Student: The target is a DUF4878 domain-containing protein from an unclassified Colwellia.

Target sequence: MSEKQVATSFFNAIYNEKDIDKAIALSSADFKKEIEKYHTASNVARRLFNMSFDSVSLHTSAKKKQILDNYNIQVTMMIQFTGKRDGNSYKDYKKILLIKNKDQWLVDKLVED

Starting antibody Fv: VH: EVQLVQSGAEVKKPGASVKVSCKASGYTFTDYIIYWVRQAPGQGLEWIGEIFPSPGDSNFNEKFKSRATLTVDTSTSTAYLELSSLRSEDTAVYYCARIGNEAYWGQGTLVTVSS VL: DIQMTQSPSSLSASVGDRVTITCKASQNIYNELAWFQQKPGKAPKGLIRSASTLLSGVPSRFSGSGSGTDFTLTISSLQPEDFATYYCQQLLSSPITFGQGTKVEIK

A model of the two together, with the target as the first chain:
């Protein structure tokens, strides 16, 4: 899966599928530990991301790729969320870091601006 | 092994307060949400609320929000439920639970409120 | 608030029987449902998370199925230690709510 596919699959698992196990499988070991604290996908949305939707469309936007050496690549990516909450439309975004581990892209952390 | 050990049974008069403790061991206390649930005699389960030990924020069932306080002491890995303005219908077994990939429940604390 | 309705409220069964308990949510809860067992005088014991994922140490005769609003706990061959009350729990939103329980009794 590409870094874009991993990013969109991760947030789709949290927001539209409510499948915390799928989100964990797309996460690095460190980010898995963070997600597990919240028990459910709904808690991850409310407490870790502090951002809730009844349903949401995901769009990837600006990304910055950084090649650290032959085997260490990371990508910072902006994900735009367009969706509804209590019948009202909202637009929001999150910035995340993805790392490549053993030819697999994984979500590693939430990036603060 | 993960354990949640609760304080002993309490007998209270109406209008009093009770504070139930839940000491956690066998895992990193600050890593998991603690749920509080009660069960009146012969009745089903009722969720009181939850606390995330770090940073310590809590969320409550509206039924209890005005009377319940959830706190933690991270230095002793202990969670607390305080319920004030007790009534006879608050007579129940009170449970703490850590729920995640595995579920662990405390042994329960009987609180009896007698008029 | 999300209401959870279990069916039946009680049942009588013999050792070796296949037992099926249902749980219906008042709105879509996806797979954010847990099942647990409680024996008299004991704390609840977790069985299933995420509607169908068996917890560690739980016998394989227990299984969970369903998504959305309709969920089922199945015991494929009832054992003497399975006589207890079973609860479902939704974890989608606050307040966290439970089914009213299903008591499984020996026939």
């Amino acid at each position: 899966m590409s870094e874009k596919q991993v990013a969109t699959s991760f947030f789709n698992a949290i927001y539209n599928e409510k499948d915390i196990d799928k989100a964990i499988a797309l996460s690095s070991a460190d980010f898995k530990k963070e997600i597990e604290k919240y028990h459910t996908a709904s808690n991850v949305a409310r407490r870790l991301f502090n951002m809730s939707f009844d349903s949401v469309s995901l769009h990837t936007s600006a990304k910055k790729k950084q090649i650290l050496d032959n085997y260490n690549i990371q990508v910072t990516m902006m994900i735009q969320f367009t969706g509804k909450r209590d019948g009202n439309s909202y637009k929001d975004y999150k910035k995340i870091l993805l790392i490549k581990n053993k030819d697999q892209w994984l979500v590693d952390k939430l990036v603060e601006d | 092994e993960v354990q949640l050990v609760q304080s002993g049974a309490e007998v209270k008069k109406p209008g009093a307060s009770v504070k139930v403790s839940c000491k956690a061991s066998g895992y990193t206390f600050t890593d998991y949400i603690i749920y509080w649930v009660r069960q009146a005699p012969g009745q089903g389960l009722e969720w009181i609320g939850e606390i995330f030990p770090s940073p310590g924020d809590s969320n409550f069932n509206e039924k209890f929000k005005s009377r319940a306080t959830l706190t933690v002491d991270t230095s002793t890995s202990t969670a607390y439920l305080e319920l004030s303005s007790l009534r006879s219908e608050d007579t129940a077994v009170y449970y703490c639970a850590r729920i995640g990939n595995e579920a662990y429940w405390g042994q329960g604390t009987l609180v009896t409120v007698s008029s | 608030d999300i209401q959870m309705t279990q069916s039946p409220s009680s049942l009588s069964a013999s050792v070796g029987d296949r037992v099926t308990i249902t749980c219906k949510a008042s709105q879509n809860i996806y797979n954010e449902l847990a099942w647990f067992q409680q024996k008299p005088g004991k704390a609840p014991k977790g069985l299933i998370r995420s509607a169908s994922t068996l917890l560690s140490g739980v016998p394989s005769r227990f299984s969970g199925s369903g998504s959305g609003t309709d969920f089922t706990l199945t015991i494929s061959s009832l054992q003497p230690e399975d006589f207890a009350t079973y609860y479902c729990q939704q974890l989608l939103s606050s307040p966290i709510t439970f089914g009213q329980g299903t008591k499984v009794e020996i026939k």

Tutor: Every structure and effect on binding here is a computed estimate, presumably reasonable but not measured.

Student: Numbering each chain sequentially, does heavy-chain I33E with light-chain S52T favour or disfavour binding? Ile33 in CDR-H1 grazes target Lys37, Tyr38 and Asn43, while Ser52 in CDR-L2 has no lasting contact.

Tutor: The pair is predicted to disfavour binding strongly and is dropped. The variant cannot be placed reliably on the target, so contacts offer no explanation.

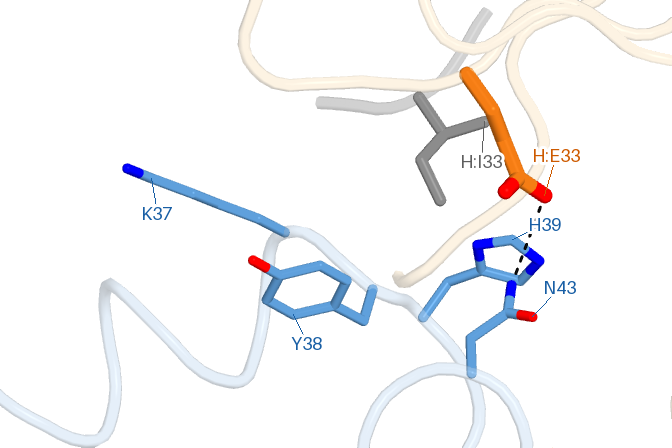
Heavy-chain I33E near target Lys37, Tyr38 and Asn43, with the old side chain gray, the new one orange and target residues blue. Dashes in these pictures mark polar contacts in a single prediction; a bond that most other predictions lack is treated as absent in the text.

Student: Suppose light-chain S50K and T53R are introduced in CDR-L2, where both old residues brush target Asp21. What happens?

Tutor: Predicted binding weakens greatly, with no dependable binding mode, so the starting design stays. Light-chain Arg49 already pairs with that aspartate, and further positive charges may crowd it.

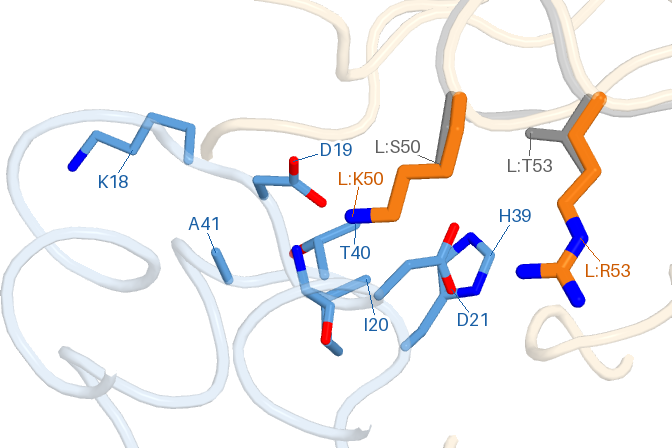
Light-chain S50K and T53R, laid onto the earlier design's pose, near target Lys18, Ile20 and Asp21.

Student: How should heavy-chain N101L with light-chain L91Q rank? Asn101 in CDR-H3 just reaches target Glu36, and Leu91 in CDR-L3 rests against target His39 and Thr40.

Tutor: Far above the start in predicted binding, making it the best design so far. Leu101 packs against target Ile20, Glu36 and His39, with a backbone-to-backbone hydrogen bond to Glu36. Gln91 keeps the old packing and hydrogen-bonds through its backbone to target Thr40. Heavy-chain Phe52 and light-chain Leu92 lose some packing. Covering the hydrophobic Ile20 plausibly helps, though neither substitution can take sole credit.

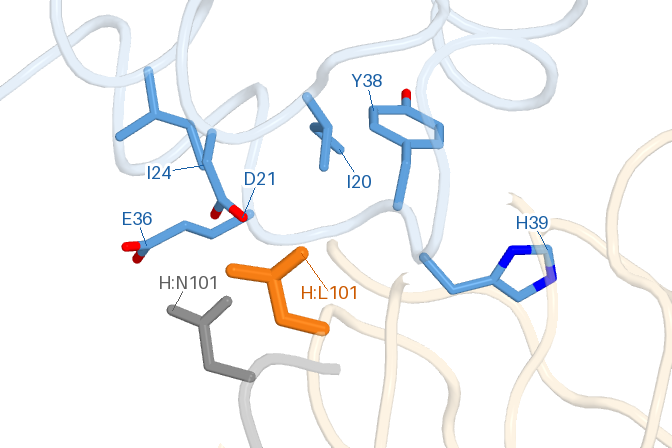
Heavy-chain N101L near target Ile20, Glu36 and His39.

Student: Where does heavy-chain F52R with G100R land? Phe52 in CDR-H2 now skims target Tyr38 and Arg47, and Gly100 in CDR-H3 skims target Glu36 through His39.

Tutor: Far below the best design so far, with no convincing modelled complex. Arg52 may repel target Arg47, and the glycine's site may lack room for a long side chain.

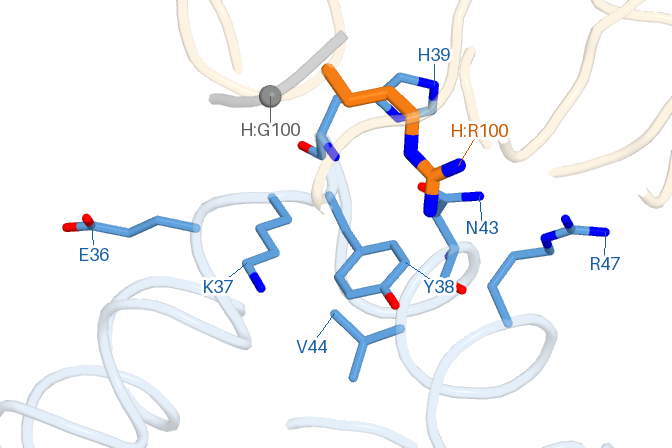
Heavy-chain G100R, laid onto the earlier design's pose, near target Glu36, Lys37, Tyr38 and His39.

Student: Does heavy-chain L101Y with light-chain L92T favour binding? Leu101 lies against target Ile20, Glu36 and His39, and the backbone of Leu92 in CDR-L3 bonds to target Arg46.

Tutor: It strongly disfavours predicted binding, so both leucines stay. Thr92 keeps the backbone bond. Tyr101 reaches target Ile20 and Ile24 and hydrogen-bonds to Asp21, but gives up Glu36 and His39, while packing elsewhere shifts. The larger ring may displace the loop.

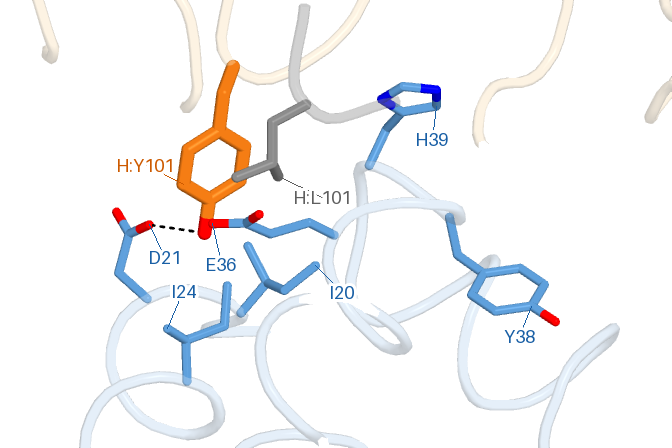
Heavy-chain L101Y near target Ile20, Asp21 and Ile24.

Student: Suppose heavy-chain L101Y, replacing that same leucine, comes with heavy-chain D57N. Asp57 in CDR-H2 currently has no stable partner.

Tutor: Binding is expected to weaken, and neither is kept. Asn57 grazes target Arg47. Tyr101 contacts target Ile20, Asp21, Ile24, Glu36 and His39, yet again lacks the backbone bond to Glu36, and light-chain Gln91 loses its bond to target Thr40. Extra side-chain contacts apparently do not replace those bonds.

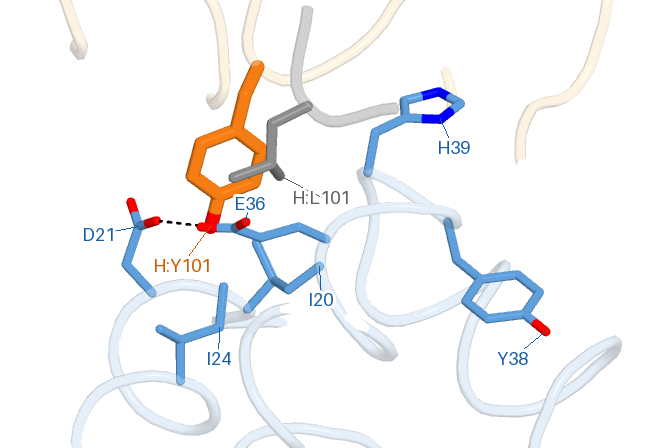
Heavy-chain L101Y near target Ile24, Glu36 and His39.

Student: How should heavy-chain I33L with light-chain R49K rank? Ile33 now leans on target Tyr38, and framework Arg49 forms a salt bridge with target Asp21.

Tutor: Far below the best design so far, without a trustworthy predicted placement. Lysine keeps the charge but has less reach than arginine, and leucine branches differently from isoleucine. Either could matter.

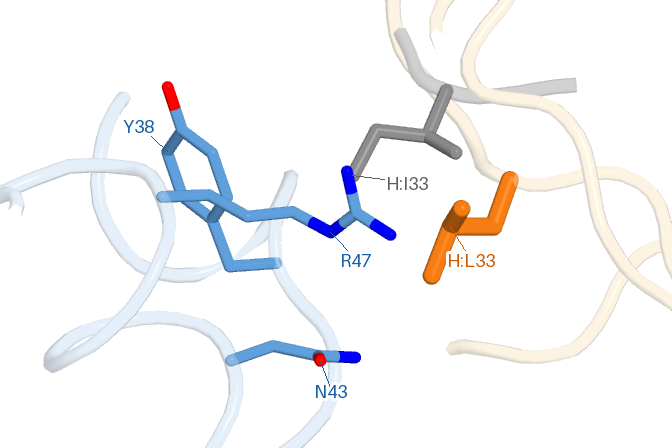
Heavy-chain I33L near target Tyr38, Asn43 and Arg47.

Student: Where does light-chain N31Q with S50M land? Asn31 in CDR-L1 lightly contacts target Lys18, as Ser50 does target Ile20 and Asp21.

Tutor: Above the best design so far in the predictions, so both carry forward. Gln31 hydrogen-bonds to the backbone of target Glu17 and Lys18, Met50 settles against target Ile20, and light-chain Leu92 regains its packing against Lys18. The longer side chains seem to span gaps the shorter ones leave open.

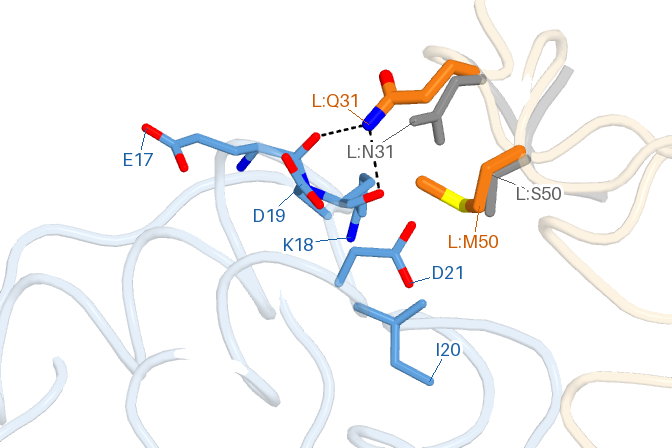
Light-chain S50M and N31Q near target Glu17, Lys18 and Ile20.

Student: Does heavy-chain F52Y with light-chain E32G favour binding? Phe52 now lies against target Arg47. Glu32 in CDR-L1 packs against target Lys18 and Thr40 and hydrogen-bonds to Ser42 and the backbone of Ala41 and Ser42.

Tutor: It is computed to disfavour binding heavily and is set aside. No clear complex emerges. Glycine cannot supply the carboxylate's bonds at the start of that target helix, a likely cause, although the tyrosine may contribute.

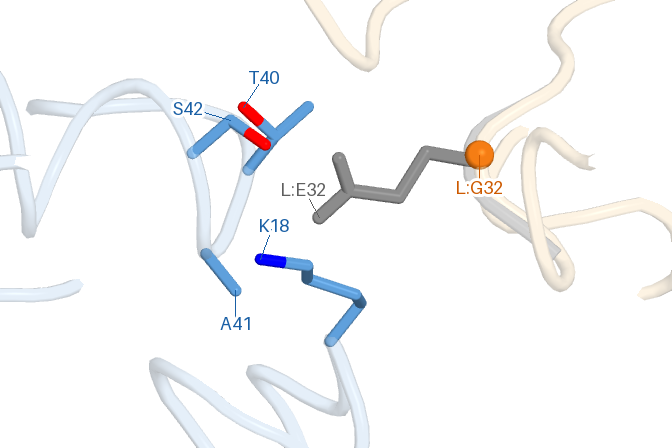
Light-chain E32G near target Lys18, Thr40, Ala41 and Ser42.

Student: Suppose heavy-chain Y35H and L101N go in. Tyr35 in CDR-H1 packs and hydrogen-bonds with target His39, and Leu101 still meets target Ile20, Glu36 and His39.

Tutor: Modelled binding weakens, so the old residues remain. His35 makes no lasting contact, Asn101 only brushes target His39, and light-chain Met50 loses its packing against target Ile20. Both replacements probably cover this patch less well.

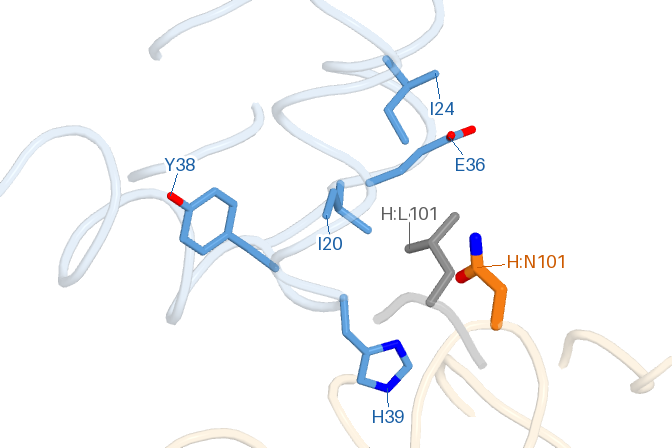
Heavy-chain L101N near target Ile20, Glu36 and His39.

Student: How should heavy-chain L101Y rank alongside light-chain Q91S? Leu101 has those same contacts, and Gln91 packs against target His39 and Thr40, bonding to the latter.

Tutor: Far below the best design so far in predicted binding. Ser91 hardly reaches target Thr40 and Ser42. Tyr101 contacts target Asp21, Ile24 and Glu36, once more without the backbone bond, and light-chain Glu32 loses its bond to target Ala41. Serine may be too short to fill the site.

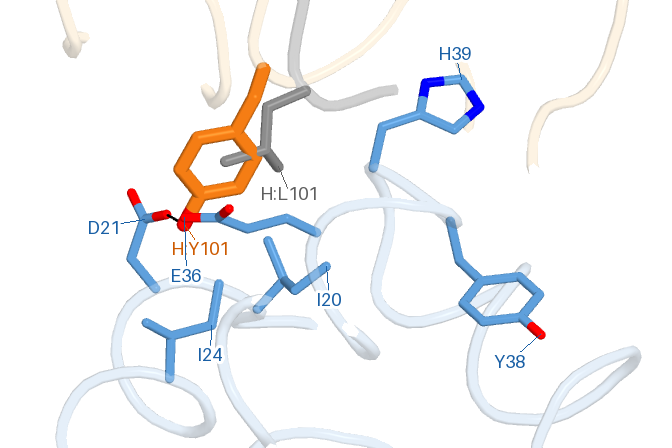
Heavy-chain L101Y near target Asp21, Ile24 and Glu36.

Student: Starting from those same residues and contacts, where does heavy-chain L101N with light-chain Q91D land?

Tutor: Far below as well, and the predicted binding mode is unresolved. Asparagine presumably forfeits the hydrophobic packing, while aspartate may bury a charge beside target His39 and Thr40.

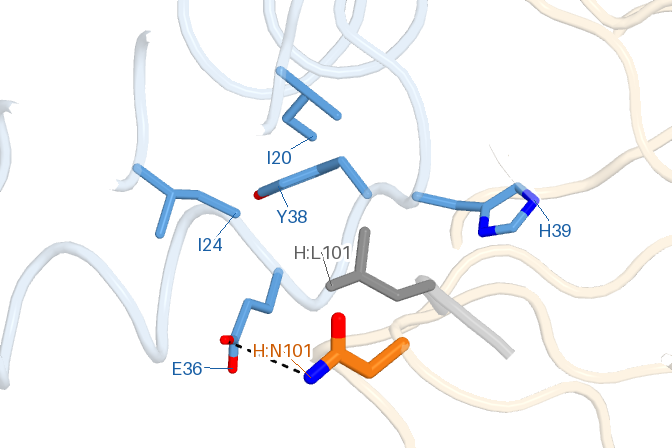
Heavy-chain L101N near target Ile20, Ile24 and Glu36.

Student: Does heavy-chain I33A with light-chain L92I favour binding? Ile33 rests on target Tyr38, while Leu92 rests on target Lys18 and bonds through its backbone to Arg46.

Tutor: It favours predicted binding and becomes the best design so far. Ala33 has no regular contact, and Ile92 keeps only the backbone bond. Target Arg47 switches its salt bridge from heavy-chain Glu50 to heavy-chain Asp57. These contacts do not readily explain the gain.

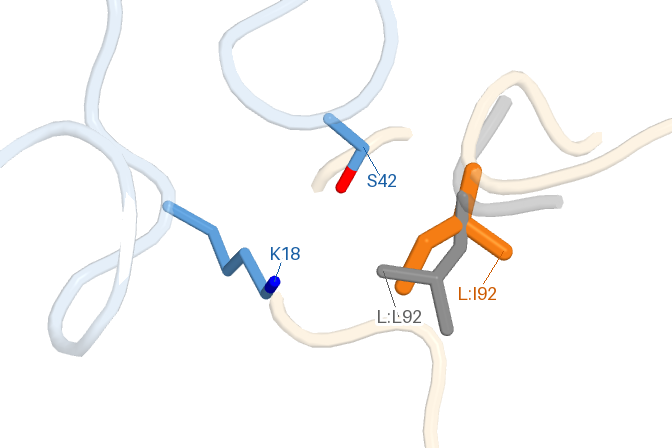
Light-chain L92I near target Lys18 and Ser42.

Student: Suppose heavy-chain D57K and I99L are introduced. Asp57 holds that bridge, and Ile99 in CDR-H3 sits against target His39.

Tutor: Probably little change in computed binding, so neither is adopted. Lys57 has no stable partner, and Leu99 skims target Lys37 and His39. Heavy-chain Glu50 resumes the bridge to target Arg47, which may compensate.

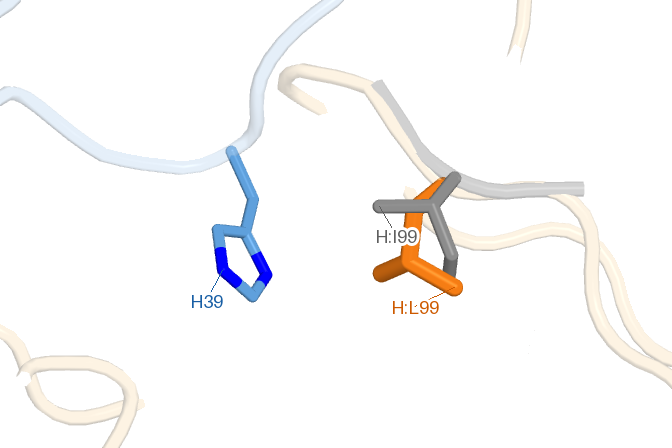
Heavy-chain I99L near target His39.

Student: How should heavy-chain Y32V with light-chain I92W rank? Tyr32 in CDR-H1 lies along target Lys37, and Ile92 has its backbone bond to target Arg46.

Tutor: Far below the best design so far, by prediction. Val32 scarcely reaches target Lys37. Trp92 packs against target Lys18 and Ser42, moving its backbone bond to Ser42. Heavy-chain Leu101 loses target Ile20 and its backbone bonds to Glu36 and Tyr38, suggesting that the size changes shift the whole antibody.

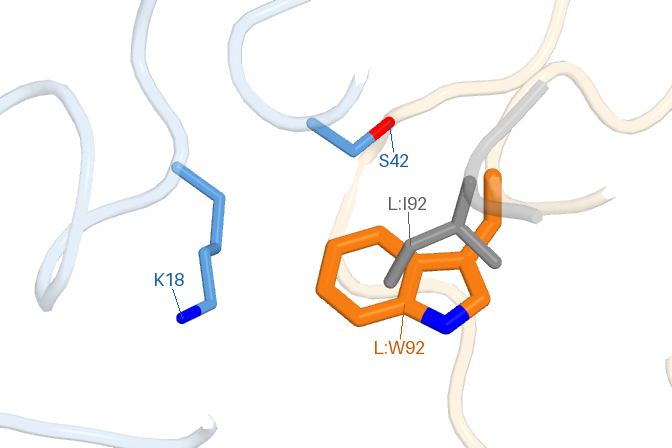
Light-chain I92W near target Lys18 and Ser42.

Student: Which design is best overall?

Tutor: The one carrying heavy-chain I33A and N101L with light-chain N31Q, S50M, L91Q and L92I. Its predicted binding is far better than the start's, and its interface is modelled with confidence.

Its sequence: VH: EVQLVQSGAEVKKPGASVKVSCKASGYTFTDYAIYWVRQAPGQGLEWIGEIFPSPGDSNFNEKFKSRATLTVDTSTSTAYLELSSLRSEDTAVYYCARIGLEAYWGQGTLVTVSS VL: DIQMTQSPSSLSASVGDRVTITCKASQNIYQELAWFQQKPGKAPKGLIRMASTLLSGVPSRFSGSGSGTDFTLTISSLQPEDFATYYCQQQISSPITFGQGTKVEIK

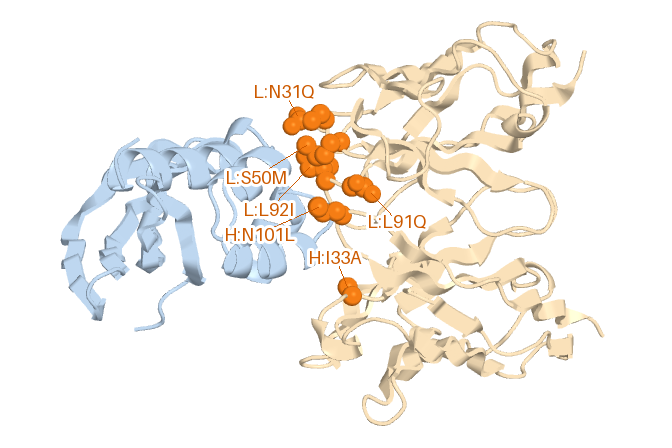
The whole final complex, target pale blue and binder pale orange, with side chains that differ from the start as orange spheres.

Student: What does this target want from a binder?

Tutor: Because substitutions come in pairs, individual roles are inferences. The predictions favour flexible hydrophobic side chains over target Ile20, from heavy-chain Leu101 and light-chain Met50, with Leu101's backbone bonded to target Glu36 and Tyr38. They also favour surrounding target His39 with heavy-chain Tyr35 and Ile99 and the long, neutral light-chain Gln91.

The preferred polar contacts are light-chain Gln31 and Glu32 reaching the target's backbone, light-chain Arg49 pairing with target Asp21, and heavy-chain Asp31 and Tyr32 meeting target Lys37. Target Arg47 seems to accept an acid at either heavy-chain position 50 or 57. A small alanine at heavy-chain 33 is favoured together with isoleucine at light-chain 92.

The predictions argue against variants with tyrosine or asparagine at heavy-chain 101, short side chains at light-chain 32 or 91, tryptophan at light-chain 92, or added positive charges at light-chain 50 and 53 or heavy-chain 52 and 100.